# Minibinder variants against the ribonuclease P protein

The target was the protein component of bacterial ribonuclease P.

Target sequence: MPGRVSSRQEFAEFGRSPWKASSGPLRVVFVPSEDGIRGAYAISKRVGGAVVRNKIRRRLRSVLDESAKSIQPGKYLIRCGVETKGLSYDELRTHLLRALQRLESKSPSSYPRRGGSH

Starting minibinder: MSFVDYIEEVKKKYGWDEDDTQFNSLTILRRRFSSDEERKRAFKQLGERYGYSKEELKIIAEDFAIDEDDFDFIMSVINE

Predicted starting complex, target first:
Amino acid sequence: MPGRVSSRQEFAEFGRSPWKASSGPLRVVFVPSEDGIRGAYAISKRVGGAVVRNKIRRRLRSVLDESAKSIQPGKYLIRCGVETKGLSYDELRTHLLRALQRLESKSPSSYPRRGGSH
Amino acid sequence: MSFVDYIEEVKKKYGWDEDDTQFNSLTILRRRFSSDEERKRAFKQLGERYGYSKEELKIIAEDFAIDEDDFDFIMSVINE
Repeated sequence: MPGRVSSRQEFAEFGRSPWKASSGPLRVVFVPSEDGIRGAYAISKRVGGAVVRNKIRRRLRSVLDESAKSIQPGKYLIRCGVETKGLSYDELRTHLLRALQRLESKSPSSYPRRGGSH
Repeated sequence: MSFVDYIEEVKKKYGWDEDDTQFNSLTILRRRFSSDEERKRAFKQLGERYGYSKEELKIIAEDFAIDEDDFDFIMSVINE
């Protein structure tokens, strides 16, 4: 399925990224990539059951898609702490947009890769 | 170099706070070792180094596991 970060190798890669920002209970880590914008979502089980977490995941994907023209291509890990449970959709969206804006203000250029395909 | 020494080196290099350390240690642990015995030994050493209680390990499982395998792994260490 295009646009998904799913390998354990890719998850470990986020630990080496200097491109990170937070807003409220959301933490976002960015890794540049030629494969367009892809999201990964790590939502605390303390937020709720699988139905609740999948709803949050769909909302975060929608906001990331909405932002696609204004953010750099690459992989975005969105980590959601327990306080995410109390957020409305509008609060969730505001936090994610704020974190993405902070990332863009830190990033000096598009992705710094060599020899990529596609 | 021990797993704990490696994590301390990377933590300093990339400026991890405690949440970053807990999340990234799990993802690195799962990739670094090829056997569950090695993973359990390394994770126990990490918990001893940082003083994690069983209650704190449960929170780590709930907050930072990326999938059910990671969650089950931490719970197996707690229950031993």

All structures, and every verdict on whether a change helped, hurt or preserved binding, were computed rather than measured.

Mutant 1. Two binder replacements came together: aspartate 17 to tryptophan and arginine 31 to glutamine. Asp17, in a loop, had formed a salt bridge with target Arg27, while Arg31, in helix 2, lay against target Gln9. The pair was predicted to be severely damaging. No reliable binding arrangement emerged, possibly because the salt bridge was gone, though neither replacement was tested alone.

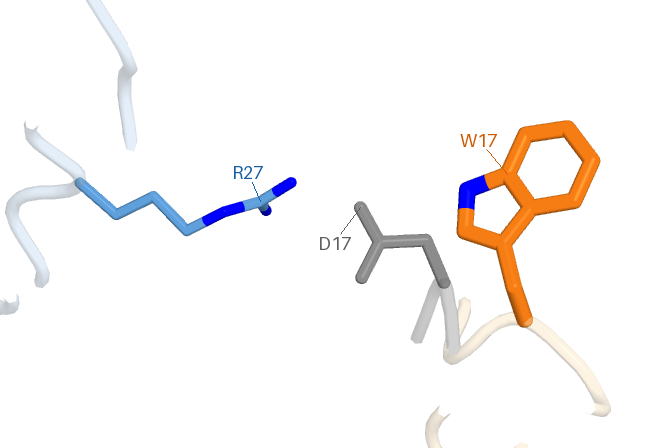
Aspartate 17 to tryptophan near target Arg27, overlaid on the earlier pose, with the old side chain gray, the new one orange and target residues blue. These views use one predicted model apiece and draw its polar contacts as dashes; the text counts only contacts that most of the models share.

Mutant 2. The binder's arginine 31, which touched target Gln9, was changed to alanine. This came out far ahead in the prediction and became the running best. Ala31 nestled against target Arg8 and Gln9, and binder Ile28 reached target Ala12, although binder Asp67 lost its salt bridge to Arg8. A small nonpolar side chain probably suited this spot better than a long, positive one beside another arginine.

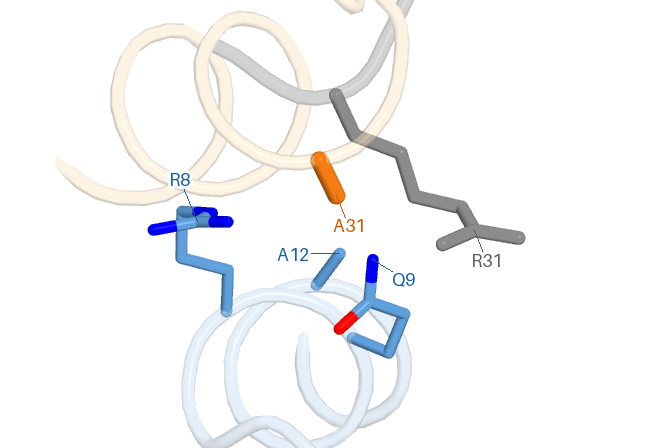
Arginine 31 to alanine, with target Arg8, Gln9 and Ala12.

Mutant 3. In a binder loop, aspartate 67, now without a steady target contact, was changed to phenylalanine. The replacement was predicted to weaken binding. The ring met target Ser6, Arg8 and Phe11, and binder Asp69 gained a salt bridge to Arg8. These added contacts did not explain the setback.

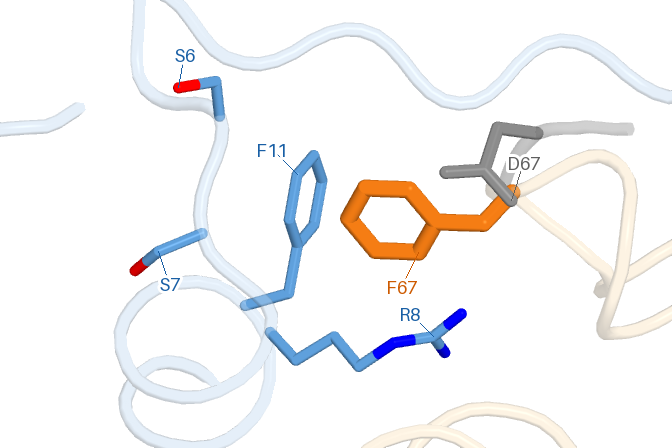
Aspartate 67 to phenylalanine, with target Ser6, Ser7, Arg8 and Phe11.

Mutant 4. In the same loop, isoleucine 66, which rested on target Phe11, was changed to histidine. The mutant was expected to be a much weaker binder. His66 still touched Phe11, but its polar ring was probably a poorer partner for that greasy side chain than isoleucine had been.

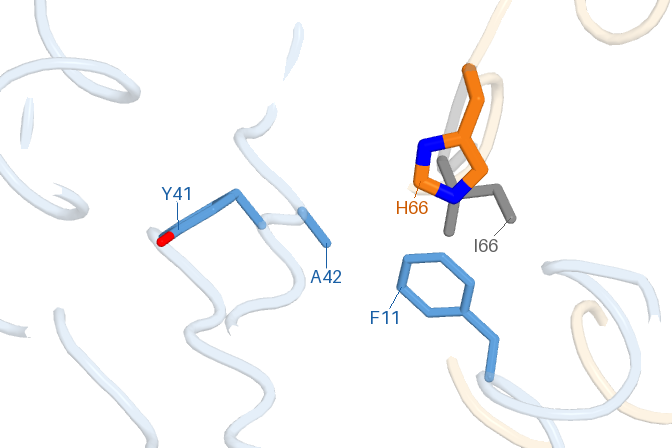
Isoleucine 66 to histidine, with target Phe11, Tyr41 and Ala42.

Mutant 5. Glutamate 68 to tryptophan altered a residue in binder helix 5 that formed a salt bridge with target Lys45. It was predicted to be strongly deleterious. Trp68 lay against the same lysine, suggesting that bulk could not substitute for a complementary charge.

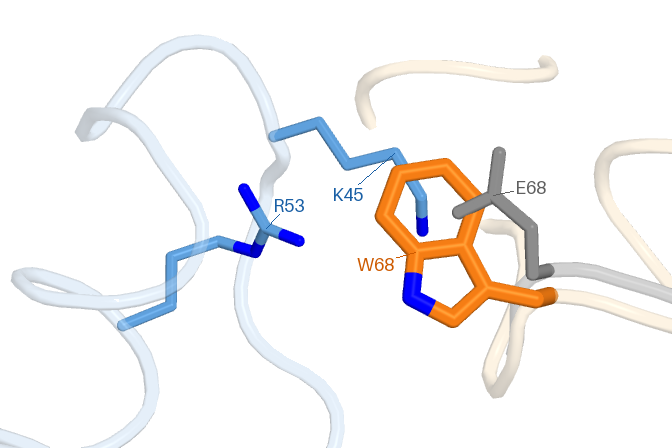
Glutamate 68 to tryptophan, with target Lys45 and Arg53.

Mutant 6. In binder helix 2, phenylalanine 23 was changed to tryptophan. The original ring sat against Ala42, Leu77 and Arg79 on the target's strands. The mutant came out far behind in the prediction. It could not be placed on the target with confidence, perhaps because the larger ring no longer matched that surface.

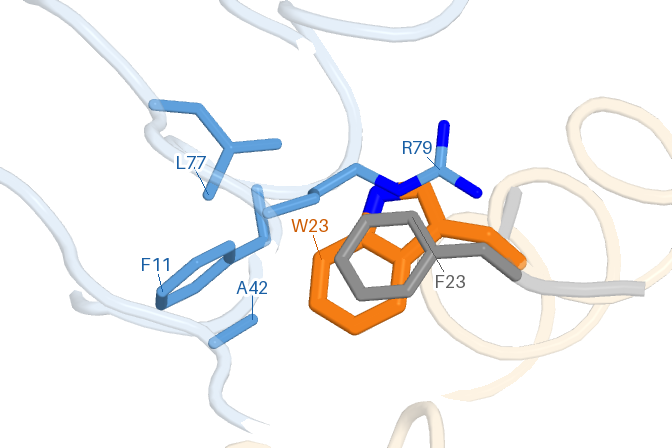
Phenylalanine 23 to tryptophan, with target Phe11, Ala42, Leu77 and Arg79.

Mutant 7. Arginine 30 to phenylalanine was combined with phenylalanine 71 to tyrosine. In binder helix 2, Arg30 had pressed against the similarly charged target Arg8; in helix 5, Phe71 had touched target Lys45. The pair was predicted to be beneficial and joined Ala31 in the running best. Both new rings kept those partners, and binder Asp70 gained a salt bridge with Arg8. Relief of charge repulsion was a plausible cause, but the credit could not be divided between the replacements.

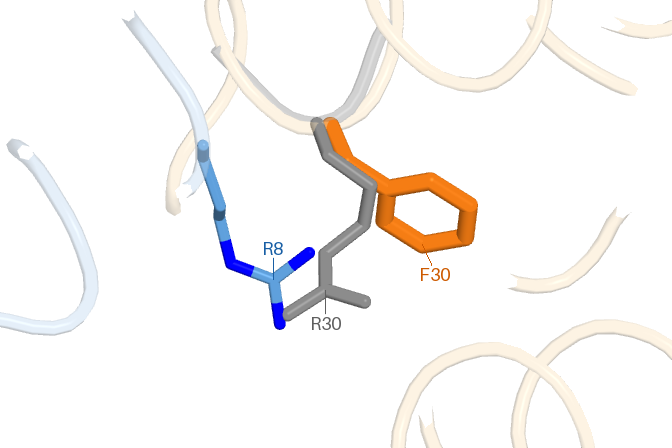
Arginine 30 to phenylalanine, with target Arg8.

Mutant 8. The binder's alanine 31 was changed to threonine. Alanine had touched target Arg8 and Gln9, with a backbone hydrogen bond to the latter. The replacement was predicted to weaken binding greatly. Thr31 contacted target Arg8 and Ala12 but no longer Gln9, so its branched, more polar side chain may have shifted how the helix sat.

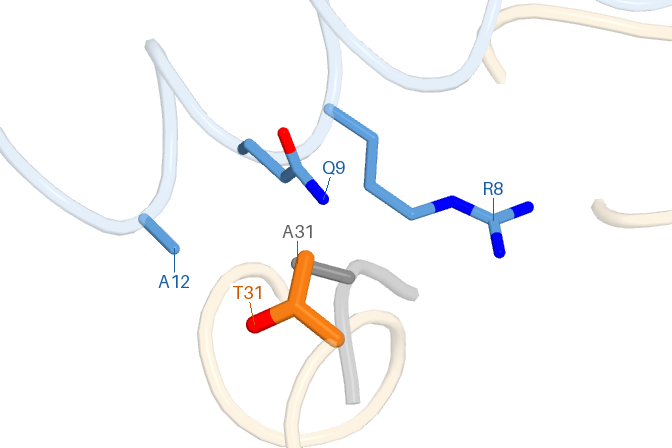
Alanine 31 to threonine, with target Arg8, Gln9 and Ala12.

Mutant 9. Binder glutamate 68, the salt-bridge partner of target Lys45, was changed to aspartate. This was predicted to be neutral, and the running best kept glutamate. The shorter acid still paired with Lys45. Taken with the tryptophan result, this suggested that charge mattered more here than exact length.

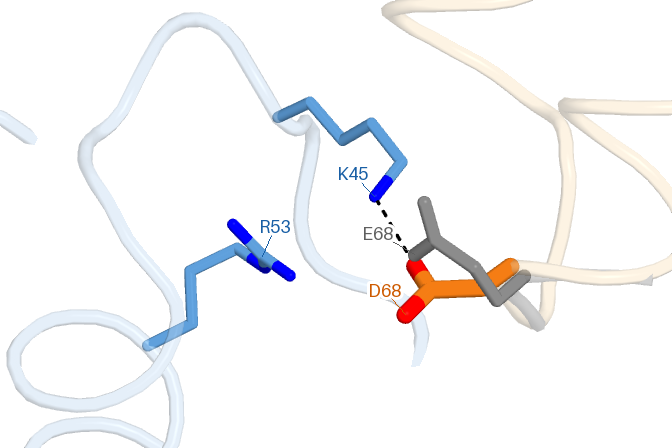
Glutamate 68 to aspartate, with target Lys45 and Arg53.

Mutant 10. Binder helix 2 received isoleucine 28 to tyrosine and phenylalanine 30 to glutamine. The old residues had leaned on target Ala12 and Arg8, respectively. The combination was predicted to be highly damaging. Both contacts persisted and Tyr28 added a hydrogen bond to target Arg16, but binder Asn24 lost touch with target Gly15. Either extra bulk at 28 or the loss of the ring at 30 could have spoiled the fit.

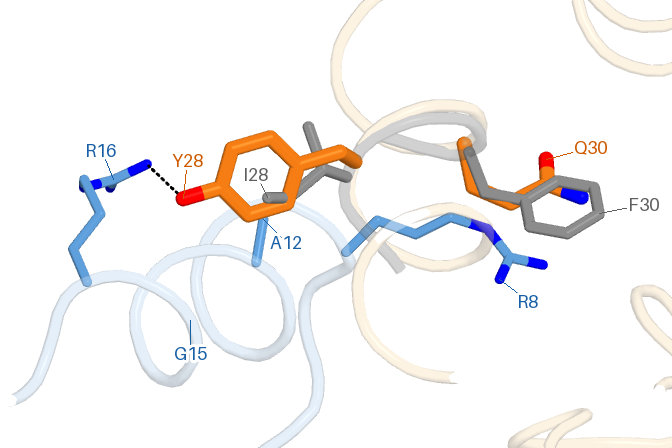
Isoleucine 28 to tyrosine and phenylalanine 30 to glutamine, with target Arg8, Ala12, Gly15 and Arg16.

Mutant 11. The binder's isoleucine 28, in contact with target Ala12, was changed to glutamate. The prediction put this mutant far behind, with no dependable bound structure. Although acids suited other parts of this target, a charge against alanine's methyl group probably gave up water contacts for little return.

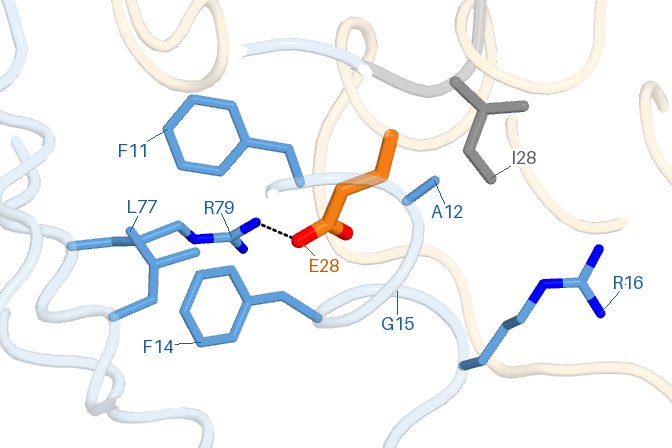
Isoleucine 28 to glutamate, with target residues including Phe11, Ala12, Gly15 and Arg16.

Mutant 12. Phenylalanine 23 to leucine came with glutamate 62 to arginine. Binder Phe23 had covered target Ala42, Leu77 and Arg79. Glu62, in binder helix 4, had touched target Arg46 and shared a backbone-to-backbone hydrogen bond with target Lys45. The result was expected to be a far weaker binder, and its placement was uncertain. Leucine may have filled the ring's space poorly, or the new arginine may have been repelled by its positive neighbours.

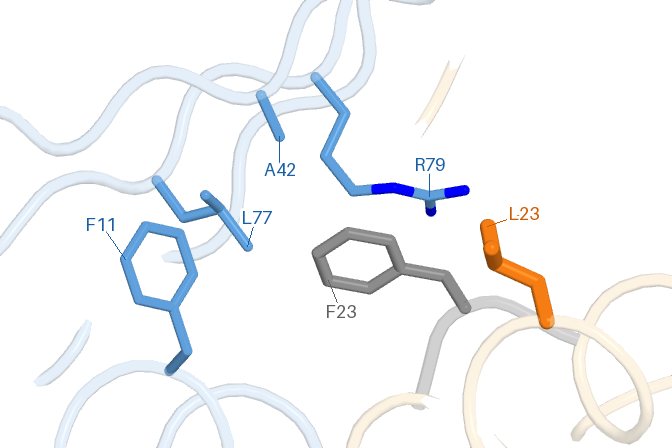
Phenylalanine 23 to leucine, overlaid on the earlier pose, with target Phe11, Ala42, Leu77 and Arg79.

Mutant 13. Alanine 31 to serine added a hydroxyl where the binder met target Arg8 and Gln9. It was predicted to be severely deleterious, and no convincing complex emerged. Since arginine and threonine had also trailed alanine, the position seemed to need a side chain that was nonpolar as well as small.

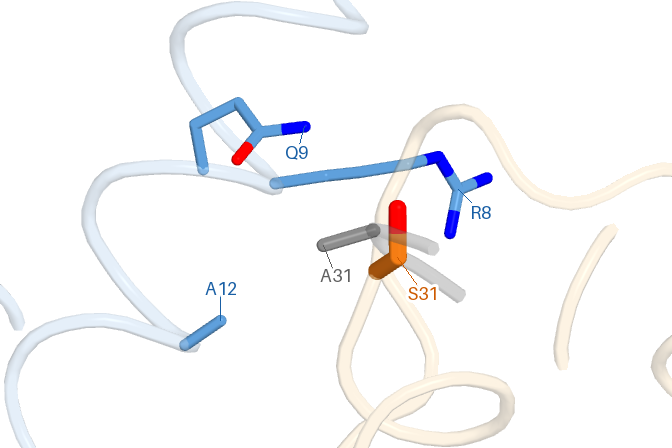
Alanine 31 to serine, overlaid on the earlier pose, with target Arg8, Gln9 and Ala12.

Mutant 14. Alanine 31 to threonine was paired with tyrosine 71 to serine. Binder Ala31 had sat against target Arg8 and Gln9, and binder Tyr71 against target Lys45. Together they were predicted to weaken binding sharply, leaving no trustworthy contacts to inspect. Threonine alone had already been very costly, so the effect of serine remained unknown.

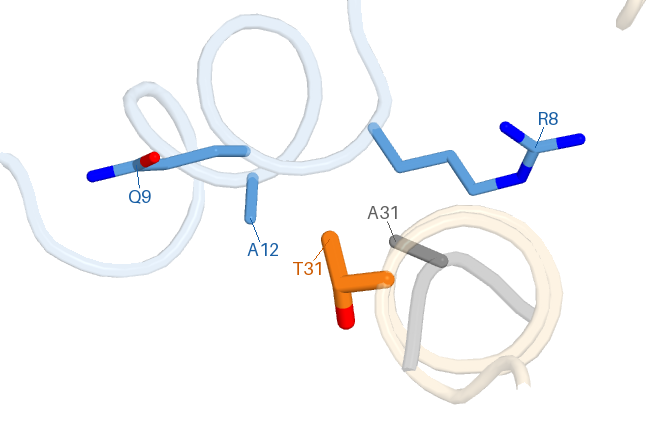
Alanine 31 to threonine, shown beside target Arg8, Gln9 and Ala12.

Mutant 15. In binder helix 4, aspartate 63 was changed to asparagine. The acid had made a hydrogen bond to target Ser44 and a salt bridge with target Arg46. The replacement was predicted to be very damaging, and the binder's position became uncertain. Because asparagine has nearly the same shape, the missing negative charge was the likeliest cause.

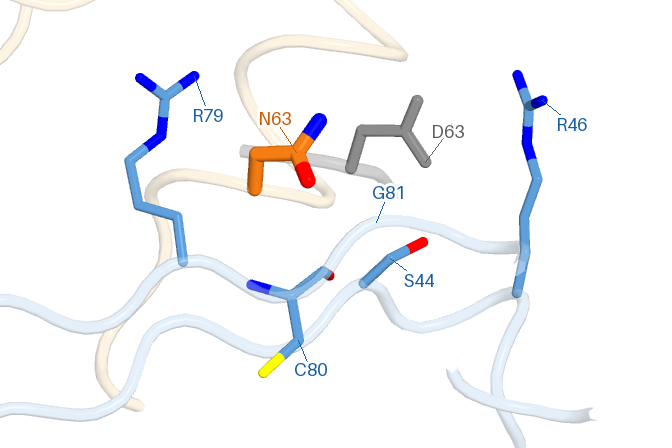
Aspartate 63 to asparagine, with target residues including Ser44, Arg46 and Arg79.

Mutant 16. Also in helix 4, phenylalanine 64, which only grazed target Arg79, was changed to histidine. This was predicted to be advantageous and was carried into the running best. His64 formed a hydrogen bond with Arg79. A histidine ring nitrogen can accept such a bond, which probably turned a marginal contact into a useful one.

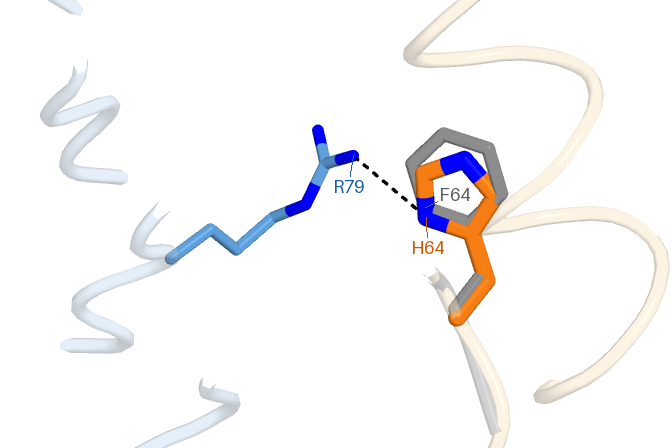
Phenylalanine 64 to histidine, with target Arg79.

Mutant 17. Binder aspartate 63, the partner of target Ser44 and Arg46, was changed to histidine. The mutant came out far behind in the prediction. His63 still touched Arg46, but the salt bridge and the Ser44 hydrogen bond disappeared, as did the bond from binder His64 to target Arg79. As with asparagine, losing the carboxylate appeared to be the problem.

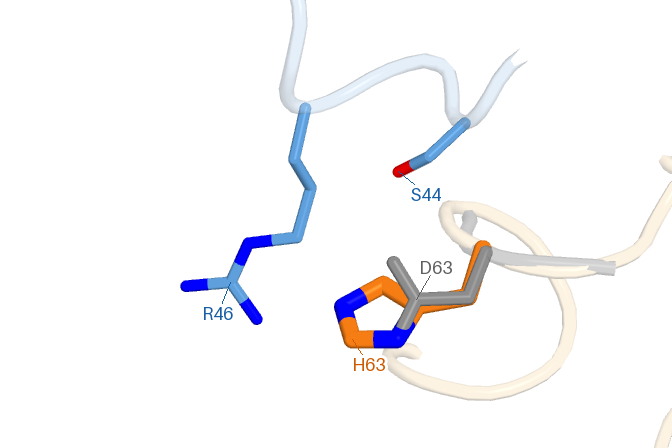
Aspartate 63 to histidine, with target Ser44 and Arg46.

The overall best was mutant 16, which was expected to be a much stronger binder than the start. It carried arginine 30 to phenylalanine, arginine 31 to alanine, phenylalanine 64 to histidine and phenylalanine 71 to tyrosine.

Final sequence: MSFVDYIEEVKKKYGWDEDDTQFNSLTILFARFSSDEERKRAFKQLGERYGYSKEELKIIAEDHAIDEDDYDFIMSVINE

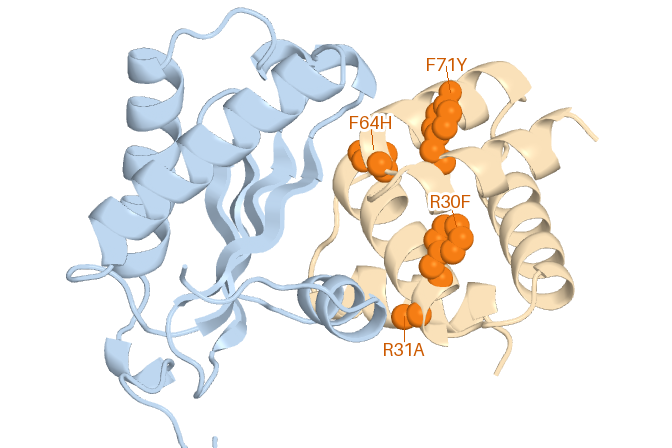
The final complex, with the target pale blue, the binder pale orange and side chains that differ from the start as orange spheres.

The predictions favored a binder that met this target's positive residues with well-placed acids: aspartate at 63 for target Ser44 and Arg46, and either acid at 68 for target Lys45. Binder Asp17, Asp19 and Asp20 together engaged target Lys20, Arg27 and Arg79, though none was tested alone. Histidine at 64 offered Arg79 a further polar partner.

Between these charges, the predictions favored closely fitted nonpolar side chains on the binder: phenylalanine at 23 over the target's strands, isoleucines at 28 and 66 against target Ala12 and Phe11, and alanine at 31. Binder Phe30 and Tyr71 were favored as a pair. The computed results argued against arginine at 31 and perhaps at 30, polar replacements at 28, 31 or 66, a larger ring at 23, phenylalanine at 67, and giving up the negative charge at 63 or 68.